User: The target is a helix-turn-helix transcriptional regulator from Bacillales.

Target sequence: MKLNEWLLNYRKDSGLTQQEVADKAGMARTTYSSIEQGRRKPSVAKAMRIASLLGFKWTLFFDEKLRDSSHCFEDKKVKT

Starting nanobody, numbered sequentially: EVQLVESGGGLVQAGGSLRLSCVASGIISDDNVLAWYRQPPGNERDWVATIYRGRRRYADSVKGRFTVSRDNAKNTLYLQMNSLEPEDTATYYCWDILREIWGQGTLVTVSS

Co-folded model of the target and the binder:
């Protein structure tokens, strides 16, 4: 199993626990944990709820090119 | 039953401003996660902004130009859009993520 570190980082930056994300995105904590650990891809509906809550575009769950080529954390920090 | 009604869309010249409103028929509070999405013609719905408690988050394409806010006493979510560009042309939707309720949308057309 491969952890979705990009998703973990968005959650940590938001200051939310897995339980809090699950509660606010309307799913079981075990479901959210499976998504964050890379064991399961969310449905589009779940992806939109998680992404809206954490502040990213939901398509990031489904397009590795968007995660790898479009943005990095250094660009979002304003300084190099 | 909660309904969301967007308004404030229209035709505007590039560089102009619009303020969108989204009125909920039910109570909204700081614990609600409220978002704006937009759907450009022929494309998917794309995330624009979210407000949750004191957190505001924006897509990179609108940062510095759009501001999301809410007035809980009026059950209203706002999106202030400044420095509009033709690429901002879309139907704009508000969304309460837990209720899975979308409004009907309000069309924003930005002409060059």
């Amino acid at each position: 199993m491969k952890l979705n570190e990009w998703l973990l980082n968005y959650r940590k930056d938001s200051g939310l626990t897995q339980q809090e994300v699950a509660d606010k995105a309307g799913m079981a904590r075990t479901t959210y944990s499976s998504i964050e650990q890379g064991r399961r891809k969310p449905s589009v509906a779940k992806a939109m709820r998680i992404a809206s809550l954490l502040g990213f575009k939901w398509t990031l769950f489904f397009d590795e090119k968007l995660r790898d080529s479009s943005h990095c954390f250094e660009d979002k920090k304003v300084k190099t | 039953e909660v309904q969301l009604v967007e308004s404030g869309g229209g035709l505007v010249q590039a560089g102009g401003s619009l303020r969108l409103s989204c009125v909920a028929s039910g109570i909204i509070s700081d614990d609600n996660v409220l978002a704006w999405y937009r759907q450009p013609p022929g494309n998917e719905r794309d995330w624009v902004a979210t407000i949750y408690r004191g957190r505001r988050r924006y897509a990179d394409s609108v940062k510095g130009r759009f501001t999301v806010s809410r007035d809980n006493a009026k059950n209203t979510l706002y999106l202030q859009m400044n420095s509009l560009e033709p690429e901002d042309t879309a139907t704009y939707y508000c969304w309460d993520i837990l209720r899975e309720i979308w409004g009907q949308g309000t069309l924003v057309t930005v002409s060059s």

Expert: Every structure and binding effect described here is computed, not measured.

User: What do the binder mutations A35M, T50Y and Y52S do?

Expert: The design scores far below the starting nanobody, our first reference. Binder T50 originally hydrogen-bonds to the backbone of target S52, which A35 grazes, while Y52 rests on target K24 and L53. No reliable pose emerges, perhaps because methionine and tyrosine crowd target S52.

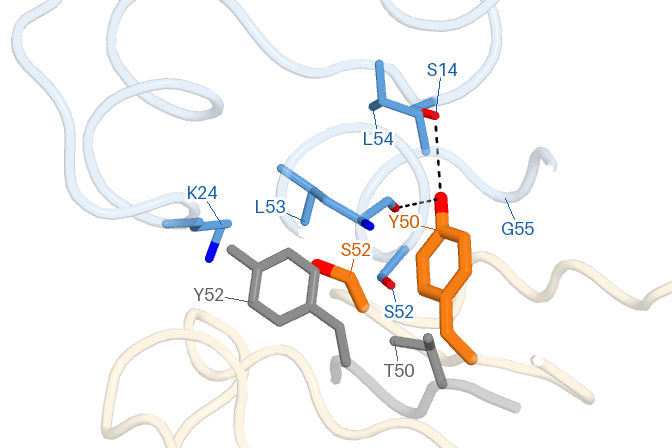
T50Y and Y52S near target K24, S52 and L53, with old side chains gray, new ones orange and target residues blue. Throughout, dashed lines are the polar contacts of just the one model drawn; the discussion ignores those that don't recur across predictions.

User: How about Y52W, L98P and E100D?

Expert: The modelled interface deteriorates. Binder W52 trades target L53 for L16, and P98 leaves target A25 and only brushes K24. D100 keeps the salt bridge to target R49, so lost packing seems the likelier cause.

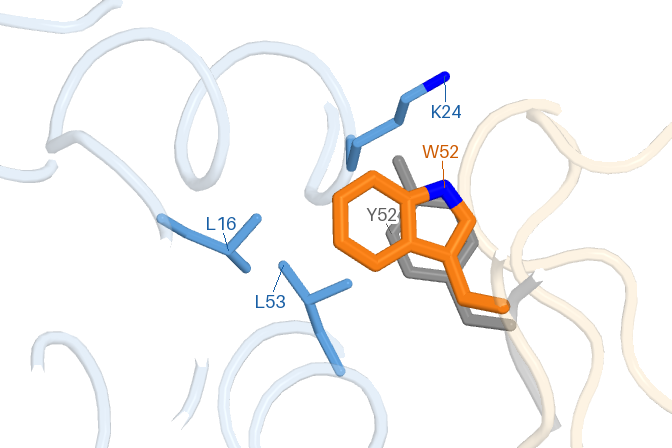
Y52W beside target L16, K24 and L53.

User: And Y52R with E100P?

Expert: This pair is predicted to destabilize the complex. Binder R52 gives up target L53 and puts a positive charge beside target K24, while P100 forfeits the salt bridge to target R49. Either could hurt.

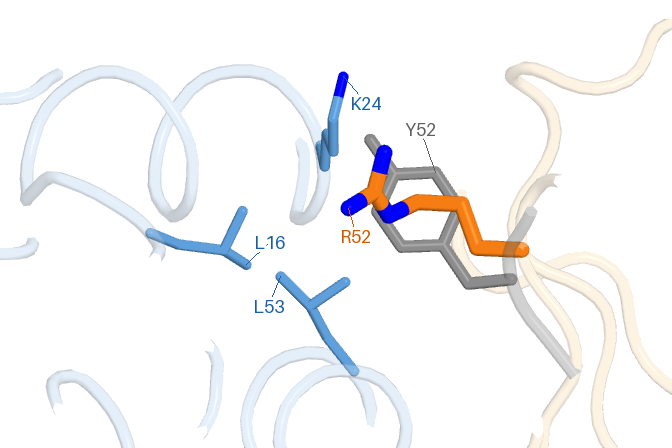
Y52R with target L16, K24 and L53.

User: What happens with R55H, R57W and L98F?

Expert: The nanobody is far less likely to bind, by the model. In the reference, R55 hydrogen-bonds to target S14 and the L53 backbone, R57 lies against target G55, and L98 covers target K24 and A25. The variant cannot be placed reliably, so the culprit is unclear.

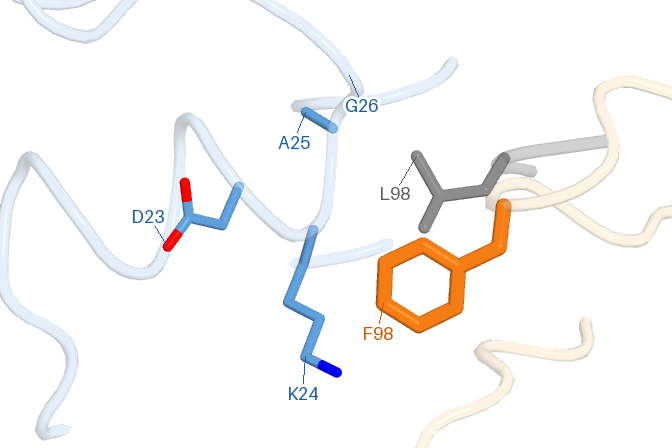
L98F laid onto the reference pose, near target K24 and A25.

User: What about I97V, L98T and E100F in CDR3?

Expert: The modelled interface improves, and this becomes the reference. Binder V97 keeps target R49 and exchanges L53 for S52. T98 leaves target A25 but hydrogen-bonds to the K24 backbone, a plausible use for its hydroxyl. F100 lies against target R49, so the old salt bridge appears dispensable. No single mutation can take the credit.

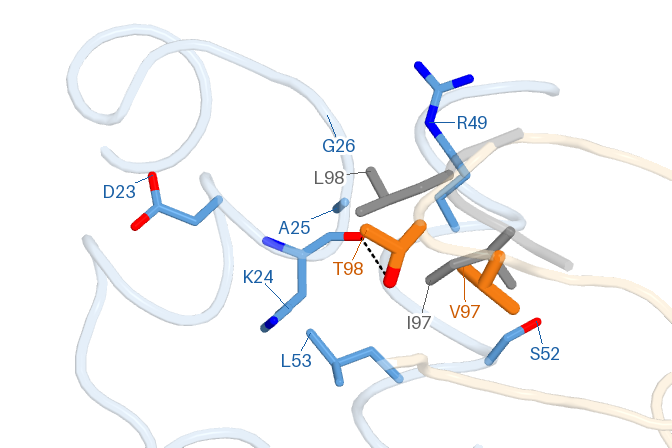
I97V and L98T among target K24, A25, R49, S52 and L53.

User: What does Y52W do alone?

Expert: It scores below the reference. Both rings touch target L16, K24 and L53, so the contacts do not explain the drop.

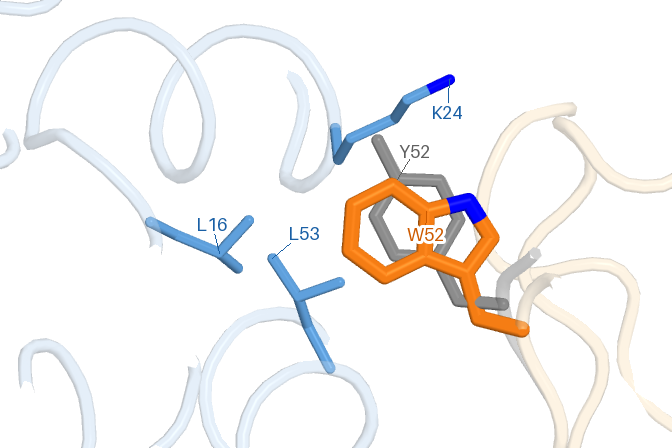
Y52W against target L16, K24 and L53.

User: And D31E, T50H and R57K?

Expert: The modelled interaction gets much weaker. The reference has a hydrogen bond from its D31 backbone to target K24, with T50 on target S52 and R57 on target G55. The new pose is too uncertain to read, though histidine may not fit where threonine sits.

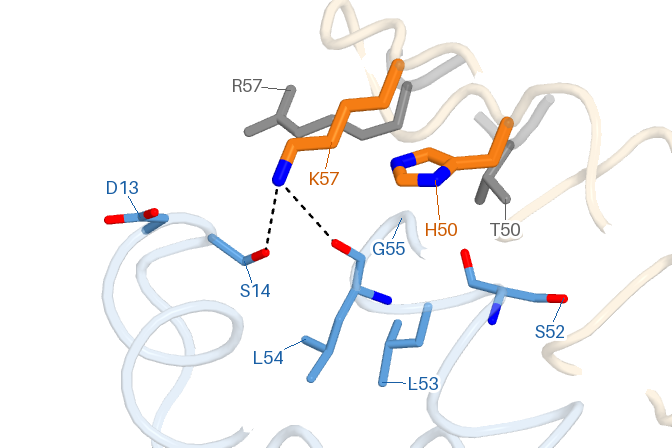
R57K and T50H near target S14, S52 and G55.

User: How do N32T, Y52W and R56L fare?

Expert: They score level with the reference, which stays. Binder positions 32 and 56 have no lasting target contact before or after, W52 keeps tyrosine's partners, and framework Y37 regains target W58. The accompanying mutations may offset tryptophan's cost indirectly.

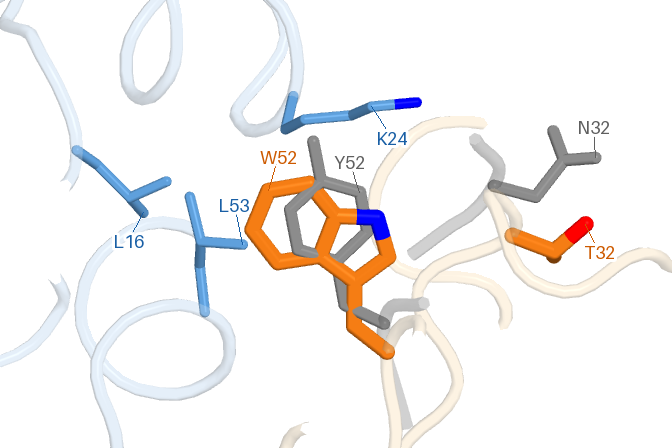
Y52W and N32T with target L16, K24 and L53.

User: What about Y52R by itself?

Expert: The modelled interface deteriorates sharply. Binder Y52 sits among target L16, K24 and L53, whereas the arginine variant finds no dependable pose. A positive charge probably suits two leucines and a lysine poorly.

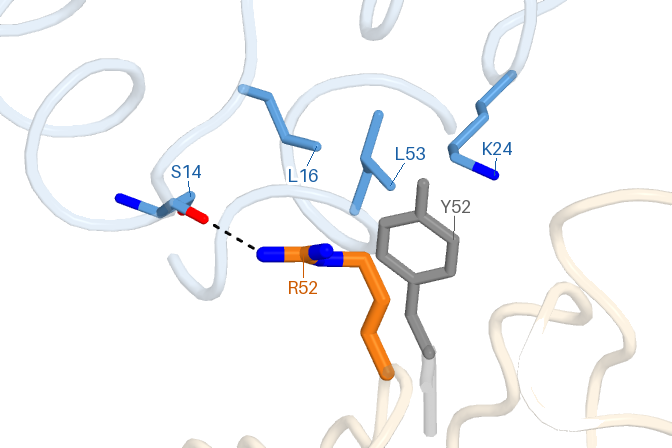
Y52R near target S14, L16, K24 and L53.

User: What comes of R57P with F100Y?

Expert: The pair is predicted to stabilize the complex and joins the reference. Binder P57 still rests on target G55, suggesting that a long side chain is unnecessary there. Y100 keeps target R49 and also reaches A45, and binder R53 gains a salt bridge to target E20. Either mutation could drive the gain.

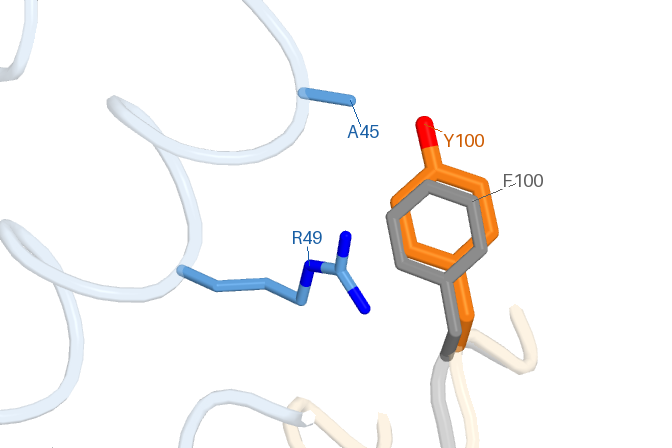
F100Y beside target A45 and R49.

User: And Y52W on this background?

Expert: The modelled interaction gets weaker. Tryptophan retains target L16, K24 and L53, but binder R53 loses its bridge to target E20, possibly because the larger ring nudges CDR2.

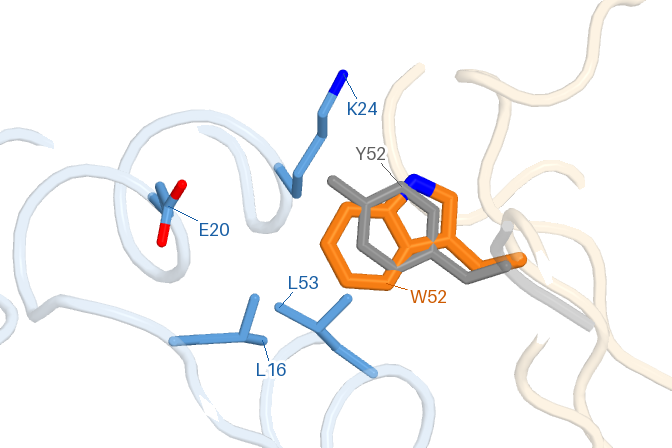
Y52W with target L16, E20, K24 and L53.

User: What if the mutation is Y52L?

Expert: That design scores far below the reference. Leucine holds target K24 but loses L16 and L53, so hydrophobicity without a ring's reach seems insufficient. Binder R53's bridge to target E20 and T98's packing against target K24 also disappear.

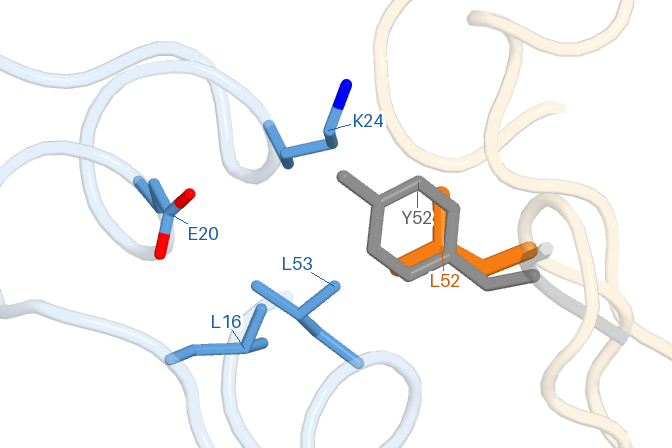
Y52L near target L16, E20, K24 and L53.

User: How about Y52W, T98D and Y100N?

Expert: By the model, binding becomes much less likely. Binder W52 keeps the same partners, while D98 swaps threonine's hydrogen bond and packing at target K24 for a salt bridge. N100 leaves target A45 and hardly reaches R49, and binder W47, R53 and R55 lose contacts too. The new charge pair apparently cannot cover these losses.

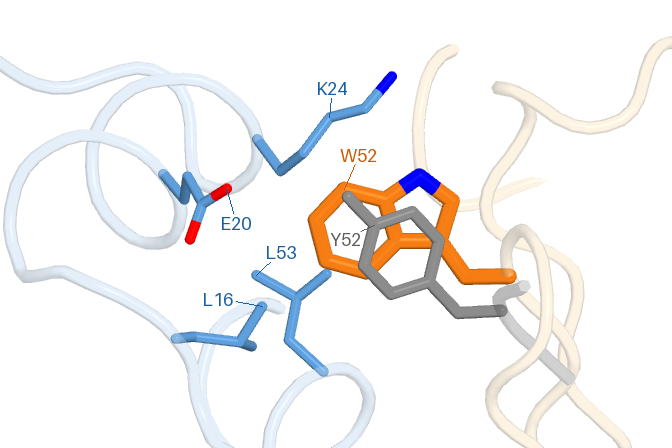
Y52W beside target L16, E20, K24 and L53.

User: And A35S, Y52W and A59S?

Expert: These are predicted to destabilize the complex. Like the alanines, binder S35 and S59 only skim target S52 and K57, respectively, and W52 adds no partner. The cost may lie elsewhere: binder W47 loses target S52, R53 loses target E20, and T98 no longer packs against target K24.

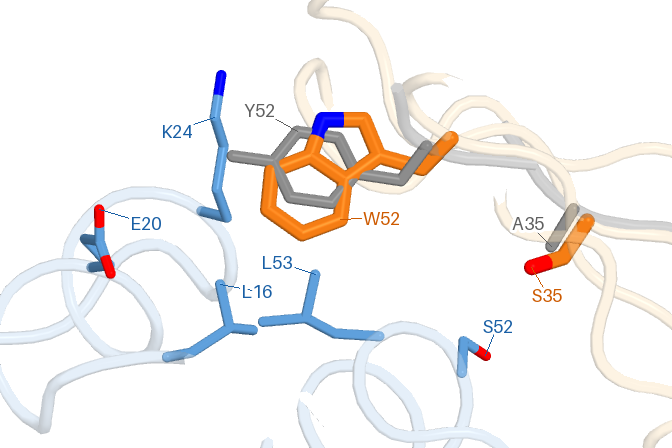
Y52W and A35S with target L16, K24, S52 and L53.

User: What does W95M do?

Expert: The modelled interaction gets stronger, so the mutation is carried forward. Binder W95 in CDR3 presses against target M48 and R49, whereas methionine only brushes those two and S52. Binder R53 also loses its bridge to target E20. The contacts do not explain the gain, though a slimmer, flexible side chain may relieve crowding.

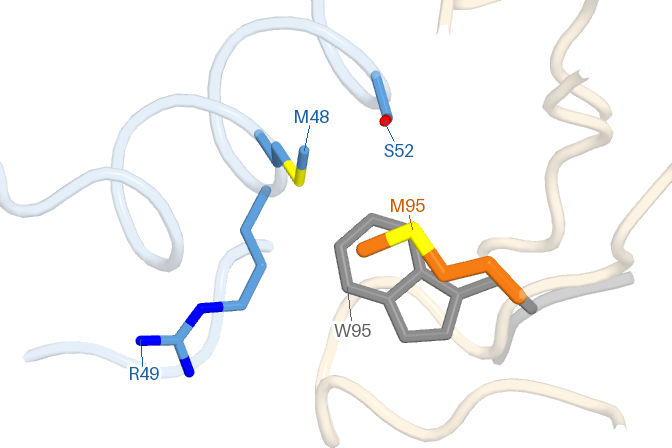
W95M beside target M48, R49 and S52.

User: What about R56I?

Expert: The modelled interaction is essentially unchanged, and the reference stands. Neither side chain at this CDR2 position steadily engages the target.

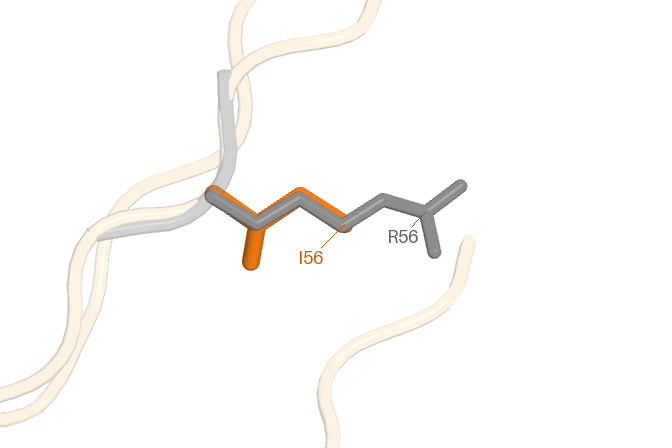
R56I, with no target residue close enough to draw.

User: How does A35Y with Y100T fare?

Expert: It scores far below the reference. Binder A35 just reaches target S52, and Y100 by now spans target A45, M48 and R49. The variant has no trustworthy pose; it may add bulk in a tight spot while removing a useful ring.

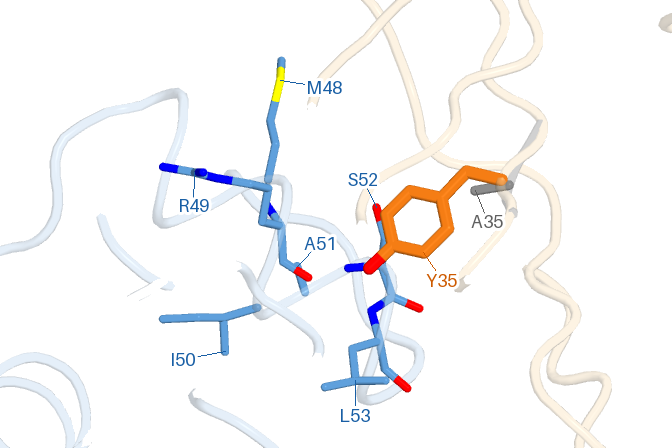
A35Y laid onto the reference pose, near target M48, R49 and S52.

User: And N32T, Y52W and G54R?

Expert: This design is more likely to bind, by the model, and becomes the reference. Binder Y52 in the outgoing reference touches only target K24 and L53, and W52 recovers L16. Binder positions 32 and 54 still have no steady partner, but D31 gains a salt bridge to target K24. The mutations may reshape the loops together, and their effects cannot be separated.

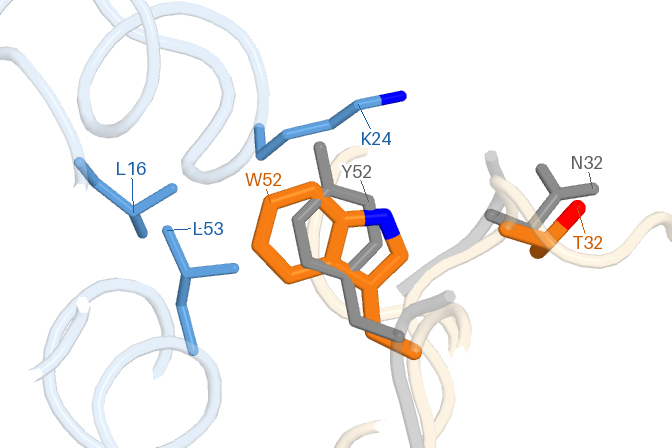
Y52W and N32T near target L16, K24 and L53.

User: What does Y58Q change?

Expert: It scores about the same and is not kept. Neither residue at binder position 58 holds a target contact, although binder W47 picks up target K57.

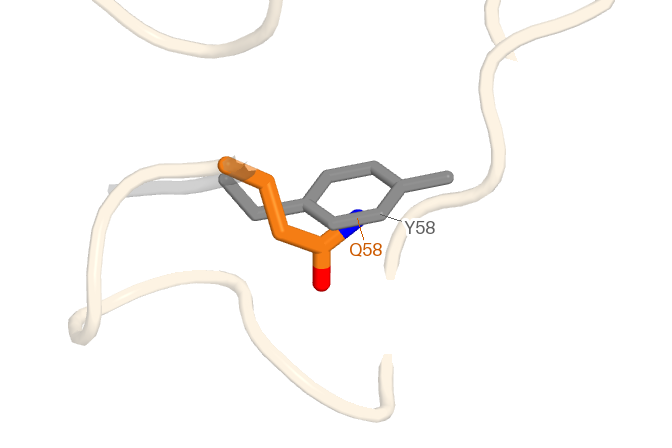
Y58Q, with no target residue near enough to show.

User: Which design is best overall?

Expert: The one carrying N32T, Y52W, G54R, R57P, W95M, I97V, L98T and E100Y. It scores far above the start, with a confidently predicted interface.

Final sequence: EVQLVESGGGLVQAGGSLRLSCVASGIISDDTVLAWYRQPPGNERDWVATIWRRRRPYADSVKGRFTVSRDNAKNTLYLQMNSLEPEDTATYYCMDVTRYIWGQGTLVTVSS

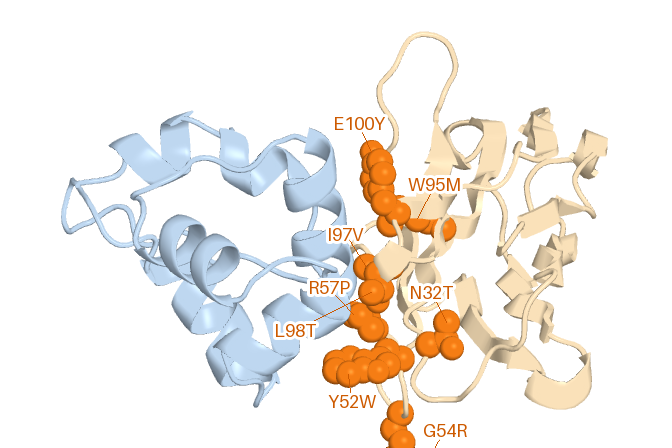
The final complex, with the target pale blue, the binder pale orange and side chains that differ from the start as orange spheres.

User: What does this target want from a binder?

Expert: The predictions favor an aromatic ring at binder position 52, against target L16, K24 and L53. Tyrosine is the safer choice, since tryptophan scores lower alone and comes out ahead only in one combination. In CDR3 they favor methionine over tryptophan at 95. From grouped mutations, they also support a compact V97, a hydrogen-bonding T98 at the target K24 backbone, and a ring at 100 over target R49, along with P57 in CDR2 on target G55.

The best design keeps hydrogen bonds from binder D31, T50 and R55 to target K24, S52 and S14, respectively. Its framework residues Y37, E44, R45, D46, W47 and W102 cover the target between M48 and W58, though no mutation tests them.

The predictions disfavor arginine or leucine at binder position 52. With less certainty, because these mutations come in groups, they also argue against bulk at 35 or 50 and small polar residues at 100.